# Editing a nanobody against ATP phosphoribosyltransferase

The target was ATP phosphoribosyltransferase from the Terrabacteria group, possibly a single domain of it.

Target sequence: MIKIAMTKGRIQNQSMTLLKKAGYDILPILSMGRALQVKTADDFEFIFGKANDVVTFLEHGIVDVGFVGKDTLEDNDFKDYYELADLKIGNCCFALAAPPAYRKKEFQARKRIASKYPKVTKKYFETQKEDVEIIKLEGSVELGPVVGLSDAIVDLVETGNTLAANGLEIIARISEVSTRLIVNKSSFKFKEKEILEMVRRLNDVK

Starting nanobody, numbered sequentially along the chain rather than by an antibody scheme: QVQLVESGGGLVQVGGSLRLSCVVSGSTGEPIIMGWYRQAPGKRREMVADITLFGSTDYAGSVKGRFTISRDNAKKTSYLQMNNVKPEDTGVYYCRLGAGDAYWGQGTQVTVSS

This is the structural model for those sequences.
Amino acid sequence: MIKIAMTKGRIQNQSMTLLKKAGYDILPILSMGRALQVKTADDFEFIFGKANDVVTFLEHGIVDVGFVGKDTLEDNDFKDYYELADLKIGNCCFALAAPPAYRKKEFQARKRIASKYPKVTKKYFETQKEDVEIIKLEGSVELGPVVGLSDAIVDLVETGNTLAANGLEIIARISEVSTRLIVNKSSFKFKEKEILEMVRRLNDVK
Amino acid sequence: QVQLVESGGGLVQVGGSLRLSCVVSGSTGEPIIMGWYRQAPGKRREMVADITLFGSTDYAGSVKGRFTISRDNAKKTSYLQMNNVKPEDTGVYYCRLGAGDAYWGQGTQVTVSS
């Protein structure tokens, strides 16, 4: 029995398509109605929840495997898992974005960076060995440069349409954010063959 | 076929350092997880460290903080940096790939002398 936590919504739908392509039984999931968990013919048990709850279930050993976005993993304090696959679904990226003038601007003081994702932003600028001021916004991060709050933003970018509509362009791509397969370390020690077989089958069809 | 070749073993003084390497060759894809195990005389083979393709690691409690596992995915190579070695670290060190015991190296001897 492999116990799997999966993020609800878009990740669930795209992950189920991938599982079907890999030859796994998804019919019980499609017909589960209001049930909170379901067993399938492949000796899997699925639990569905919000992204951070998937990480919590994995941390406490409630599940063996989690399907969750890299953005959730980067912003979560729990790091003590195996990341075994990038499922290449739910693709977007963290990017540094700014008005075009940003590229030509000489910065005499600390750059001001608006973001909903302060941990990702801090880590990026540390790798660039650059001291910046991070200004956390809960939403509408693109307004930061527009209203003069910040010089740039760090945000998730899928198509860039919202950036372009606000006069912003991508300055740098920071990291890919896609659905990742993570595994509880203790579960892996006991269920290695079964888990690696699932990873292999998913890798073959993604 | 798949081969795992360890190198870098030898004699090292207590408190010293040694770096082991393991190169994977053959018709596998990217190794999902690479590991190091060791066996002292008269003891069972034990896990030392492992590392996934995406950089996740685990360590035995006895080596945590002293040993560091790393990998070069382009070269299909894992490294075990052994620092501040102790007499208890003496043994044959084996590289391991994948599930079960299908892919093991032949081992490299590490001897910690006083």

Every structure and binding effect described here came from computation, not from measurement.

## Round 1: T52->D

The T52->D variant was predicted to associate with the target far less readily than the starting design, our first reference. In CDR2, the binder's second recognition loop, T52 had rested against Y82 and L84 on a target strand and hydrogen-bonded to the backbone of E83 between them. With aspartate there, the model found no convincing way to dock the binder.

A plausible reason is that aspartate put a negative charge beside greasy side chains, where shedding water is costly. It also lacks threonine's ability to donate a hydrogen bond. T52 stayed.

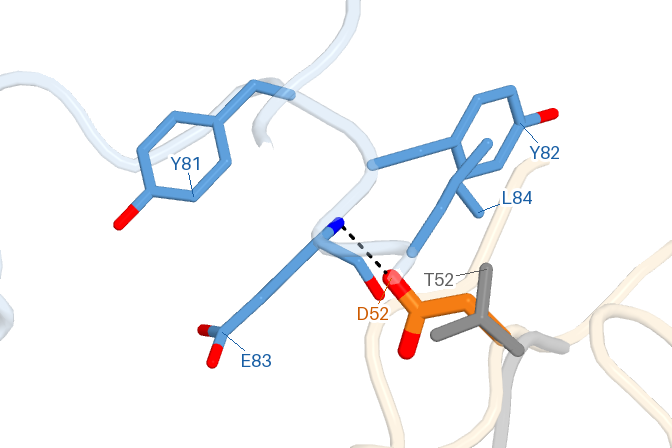
The T52->D site beside target Y81, Y82, E83 and L84, with the old side chain in gray, the new one in orange and target residues in blue. Dashes in these pictures mark polar contacts in a single prediction; only those that persist from model to model count as bonds in the text.

## Round 2: T57->W and G98->N

With the reference as the baseline, T57->W and G98->N together raised predicted affinity. At position 57 in CDR2, the binder's backbone hydrogen-bonded to target K185 both before and after, and the tryptophan ring added no contact of its own. In CDR3, G98 had only grazed E192 and L196 on a target helix, whereas N98 hydrogen-bonded to E192 and lay against L196.

Glycine has no side chain, so asparagine may have filled some unused space. Because the edits arrived together, though, neither could be given the credit. Both went into the new reference.

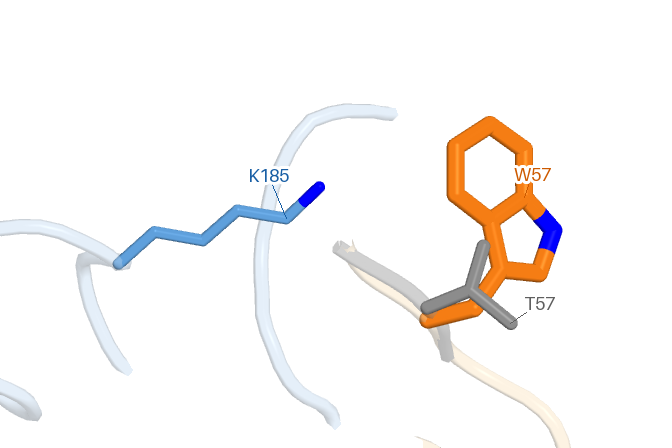
The T57->W site next to target K185.

## Round 3: D58->L

D58->L left the nanobody a much weaker binder in the prediction. In the starting design, D58 of CDR2 sat against target Y82 and K185 and formed salt bridges with K185 and K189. L58 ended up against target L196 and R200 instead, because the whole binder had shifted.

Binder I33 picked up target L196 while I32 lost it. The salt bridge from binder D50 to target K189 also went, as did the hydrogen bond from N98 to E192. Removing an acid from beside the target's lysines probably took away something that held the pose in place. The edit was dropped.

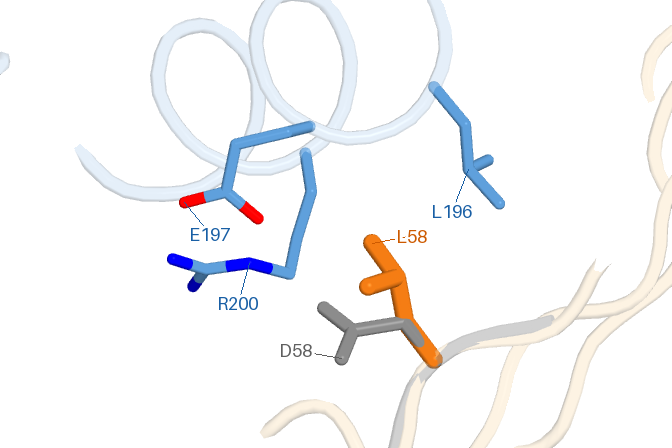
D58->L near target L196, E197 and R200, with the old binder laid onto the new pose.

## Round 4: T52->V

Think of T52->V as a large predicted downgrade to binding. The variant had no reliable pose to set against threonine's contacts with target Y82, E83 and L84.

Valine is nearly the same shape as threonine, with a methyl group in place of the hydroxyl. It should be able to fill the same space, but its side chain cannot hydrogen-bond to the backbone of E83. That pointed to the hydroxyl as an essential part of T52, which was retained.

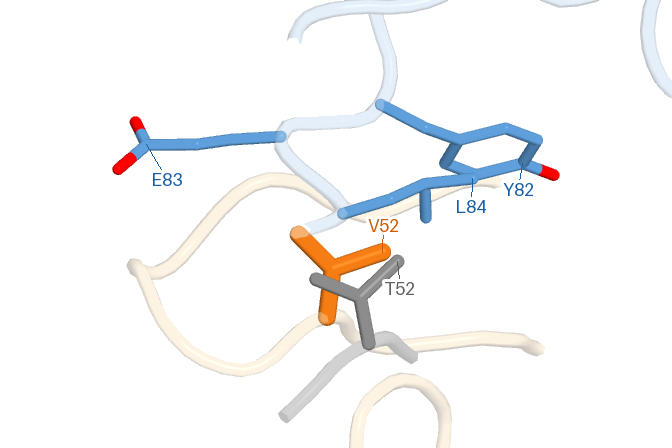
The T52->V site beside target Y82, E83 and L84.

## Round 5: W57->Y

Given W57->Y, the model expected greatly diminished binding, and it could not place the variant on the target with any certainty. W57 had engaged target K185 through a backbone hydrogen bond, which tyrosine could in principle make too, as the original threonine had. The contacts therefore did not explain the result, and W57 remained.

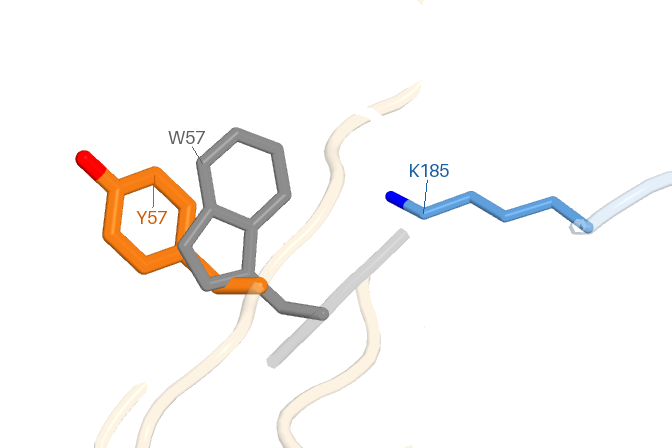
The W57->Y site next to target K185.

## Round 6: A99->S

The A99->S variant was predicted to associate more readily than the reference. A99, in CDR3, had made no consistent contact with the target, and S99 only brushed R200 on the target helix. Meanwhile, the salt bridge from binder D50 to target K189 and the hydrogen bond from binder N98 to target E192 both disappeared.

Serine's hydroxyl may suit a watery edge near an arginine, but these contacts did not account for the gain. They did suggest that the lost polar interactions were dispensable. S99 was carried into the new reference.

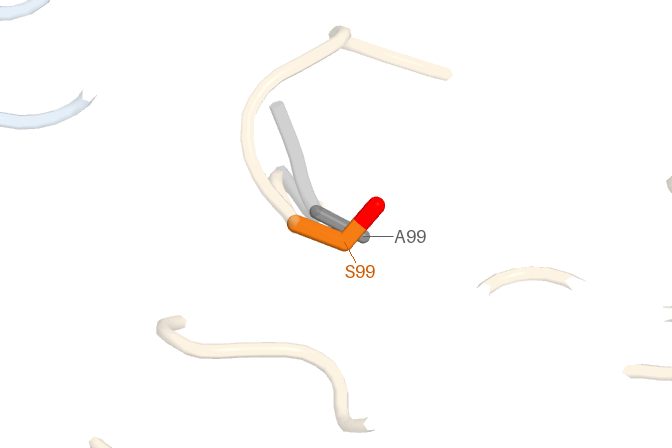
The A99->S site, with no target residue close enough to be drawn.

## Round 7: T52->H

Measured against the reference in the model, T52->H sharply lowered affinity, and no trustworthy pose emerged. Histidine can donate a hydrogen bond, but its ring is much bulkier than threonine and holds its polar atoms farther out. It probably could not fit against target Y82 and L84 while reaching the backbone of E83.

Taken with aspartate and valine, this suggested that the position needed compact size and a hydroxyl together. The reference kept T52.

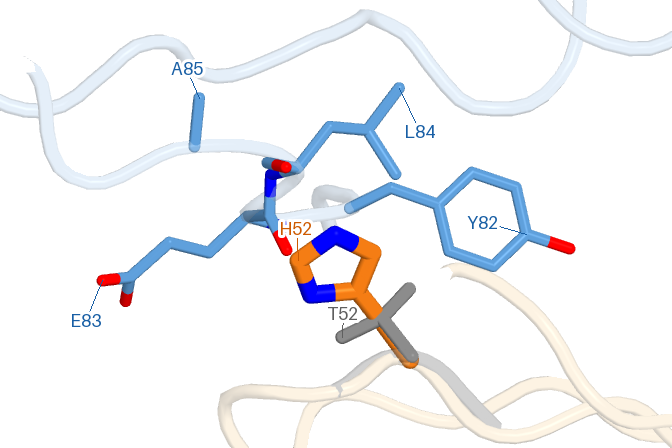
T52->H beside target Y82, E83, L84 and A85, with the variant laid onto the earlier design's pose.

## Round 8: F54->Y

F54->Y left the nanobody about as good a binder as before, according to the prediction. F54, in CDR2, lay along the target strand across E83, L84, A85 and D86. Tyrosine covered the same stretch and added a hydrogen bond to the backbone of D86.

The shared ring seemed to be doing the work. A new hydrogen bond often brings little, since both partners must give up bonds to water to form it. With no clear gain, F54 stayed.

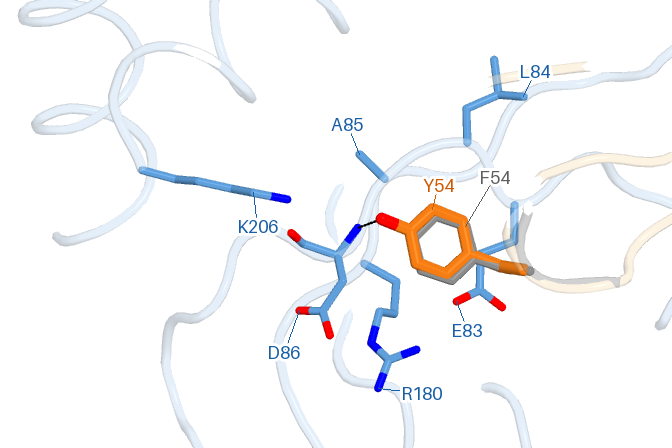
The F54->Y site with target E83, L84, A85, D86, R180 and K206.

## Round 9: S56->T

S56->T counted as an upgrade to predicted binding. S56, also in CDR2, had leaned on target Y82 and hydrogen-bonded to the backbone of E83. Threonine preserved both interactions and also reached Y81, in the target loop just before the strand.

Threonine is serine plus a methyl group, so it can add packing without giving up the hydroxyl. Its branched side chain is also less mobile, which may have helped hold the hydrogen bond in position. T56 joined the reference.

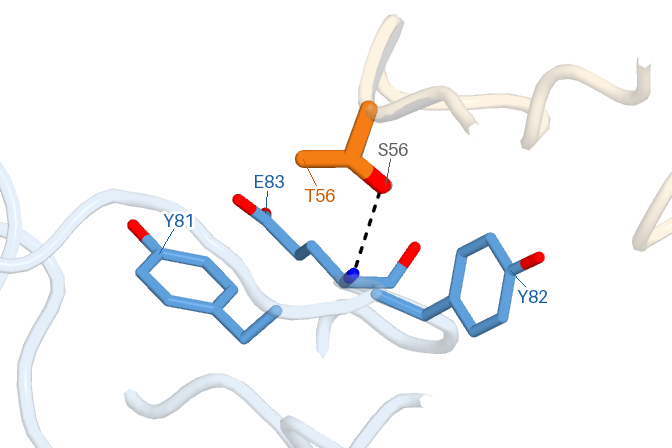
The S56->T site beside target Y81, Y82 and E83.

## Round 10: T56->V

With T56->V, the model expected binding to be severely diminished. Where threonine had nestled against target Y81 and Y82 and bonded to the backbone of E83, valine yielded no dependable complex.

This echoed position 52. Serine and threonine both supported a pose, and valine, with threonine's shape but no hydroxyl, did not. The likely lesson was that the methyl helped only while the hydrogen bond was there. T56 was kept.

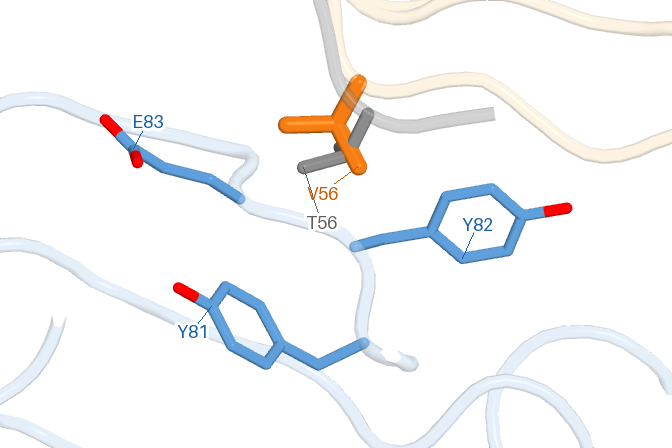
The T56->V site beside target Y81, Y82 and E83.

## Round 11: F54->W

The F54->W variant associated less readily than the reference in the prediction. Tryptophan lay over the same target residues as phenylalanine, E83 through D86, and binder T56 gained some packing against E83.

No lost contact explained the decline. Perhaps the larger double ring sat less comfortably on a patch that suited the single rings of phenylalanine and tyrosine. The edit was not adopted.

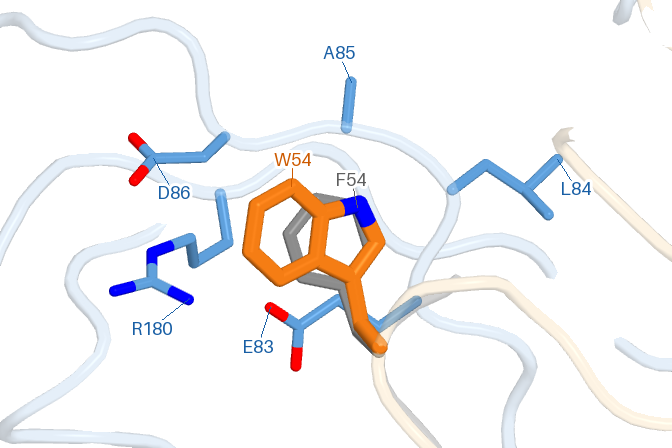
The F54->W site with target E83, L84, A85, D86 and R180.

## Round 12: I33->L and F54->A

Relative to the reference, I33->L and F54->A together cut predicted affinity steeply. I33, in CDR1, had touched both Y82 on the target strand and F188 on a helix, but leucine kept only F188. At position 54, alanine held on to target E83 and lost L84, A85 and D86.

Each edit thinned the packing along the strand, presumably through different branching at 33 and the missing ring at 54. Their shares of the loss could not be separated, and both were discarded.

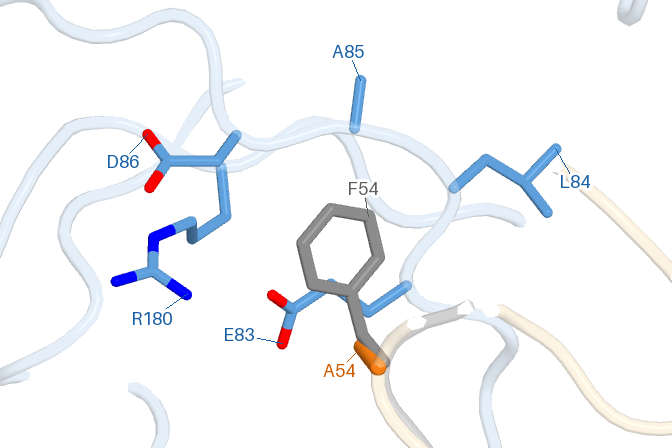
The F54->A site with target E83, L84, A85, D86 and R180.

## Round 13: W57->Q

W57->Q made for a far weaker predicted binder. The nanobody adopted a different pose, in which Q57 had no lasting contact with the target and the backbone hydrogen bond to K185 was gone.

Threonine and tryptophan had both supported that bond, while tyrosine and glutamine fared badly, so neither size nor aromatic character sorted the results. The side chain might influence how CDR2 holds its shape, but the contacts left this open. W57 stayed.

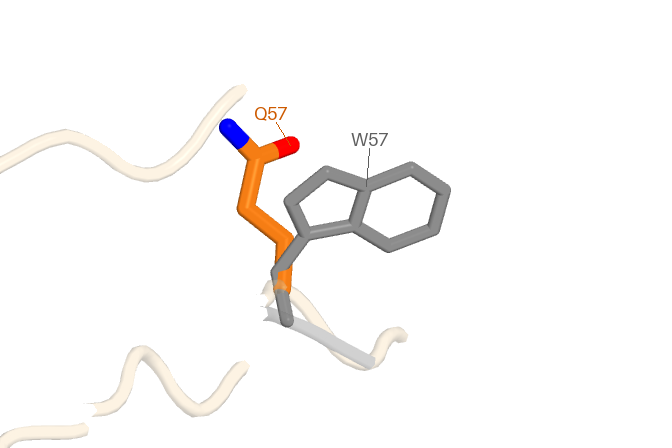
W57->Q with the old binder laid onto the new pose, and no target residue close enough to be drawn.

## Round 14: F54->S and D58->T

Think of F54->S with D58->T as a major downgrade to modelled binding, with no credible docked structure. In the reference, F54 covered target E83 through D86. D58 sat against target Y82 and K185, although its earlier salt bridges were no longer evident.

The pair removed both a ring from the strand and a negative charge from beside a lysine. Either could have been costly, and this round could not tell them apart. Neither edit was kept.

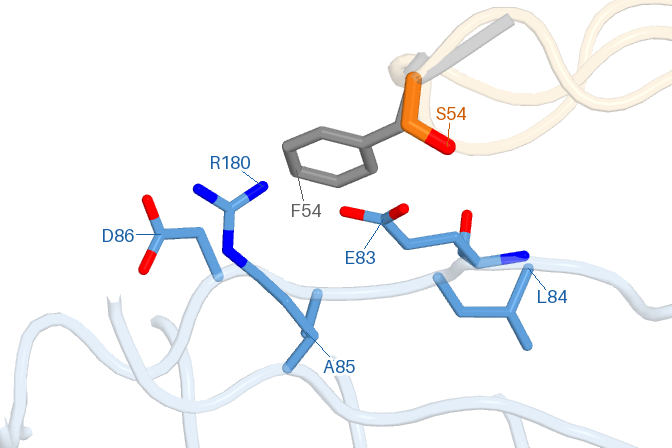
F54->S near target E83, L84, A85, D86 and R180, with the variant laid onto the earlier design's pose.

## Round 15: R96->N

Given R96->N, the model expected much poorer binding. R96, in CDR3, had formed a salt bridge with E192 on the target helix. Asparagine, shorter and uncharged, made no regular contact with the target. The pose shifted, and in CDR1, I32 lost target V199 while I33 lost target Y82.

The salt bridge thus appeared to position the binder so that packing elsewhere could form. R96 was retained.

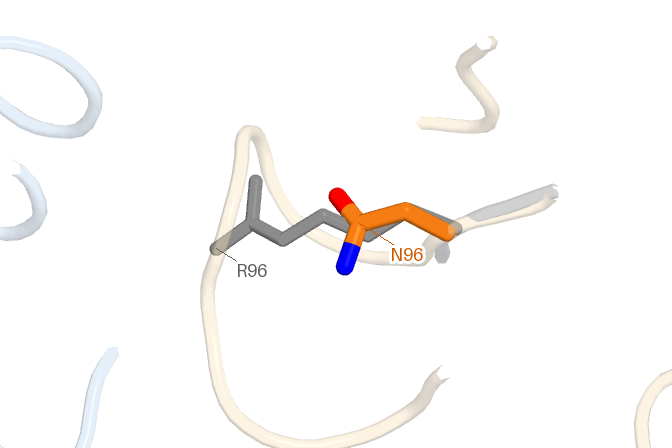
R96->N with the old binder laid onto the new pose, and no target residue close enough to be drawn.

## Round 16: F54->T

The F54->T variant was predicted to associate less readily than the reference. Threonine touched target E83 and hydrogen-bonded to both its side chain and its backbone, but gave up L84, A85 and D86. Nearby, binder T56 traded target Y81 for E83, and binder D58 came close to target D80, a like charge.

The new hydrogen bonds apparently could not make up for the lost ring coverage and the possible repulsion. F54 stayed.

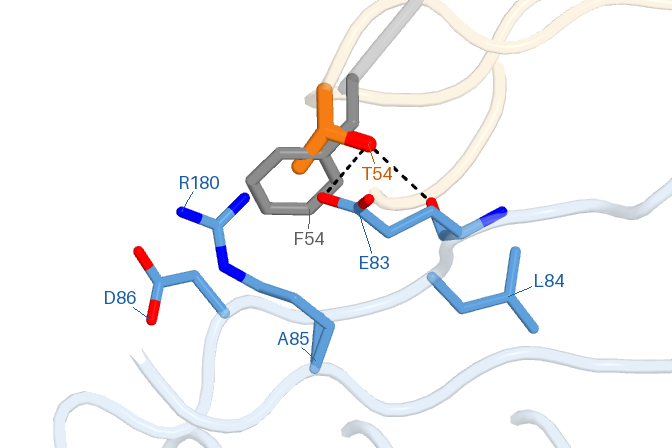
The F54->T site with target E83, L84, A85, D86 and R180.

## The final design

The best design was the reference from round 9, carrying S56->T, T57->W, G98->N and A99->S. It was predicted to bind far better than the starting nanobody, with a confidently modelled interface.

Final sequence: QVQLVESGGGLVQVGGSLRLSCVVSGSTGEPIIMGWYRQAPGKRREMVADITLFGTWDYAGSVKGRFTISRDNAKKTSYLQMNNVKPEDTGVYYCRLNSGDAYWGQGTQVTVSS

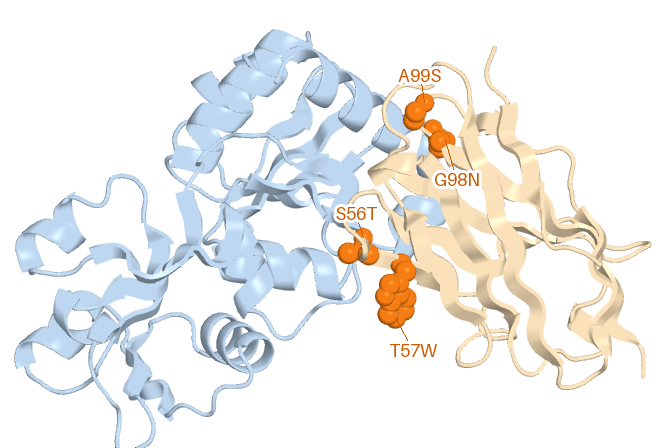
The whole final complex, with the target in pale blue, the binder in pale orange and the side chains that differ from the start as orange spheres.

## What this target wants from a binder

The predictions favored a close fit between CDR2 and the target strand from Y82 to D86. Binder positions 52 and 56 needed small hydroxyl side chains bonded to the backbone of target E83, with threonine the best tried at each. Position 54 preferred a single aromatic ring, either phenylalanine or tyrosine.

Around that core, the favored design kept R96 paired with target E192, D58 beside target Y82 and K185, and D50 hydrogen-bonded to Y82. Binder I32 packed against target L84, L196 and V199, and I33 against Y82 and F188, though neither was tested alone. W57, N98 and S99 came with predicted gains whose causes were less clear.

The predictions argued against losing the hydroxyl at 52 or 56, enlarging or removing the ring at 54, neutralizing R96 or D58, and putting tyrosine or glutamine at 57. Extra hydrogen bonds were no guarantee of progress, and the model favored keeping the packing and backbone bonds along the strand intact.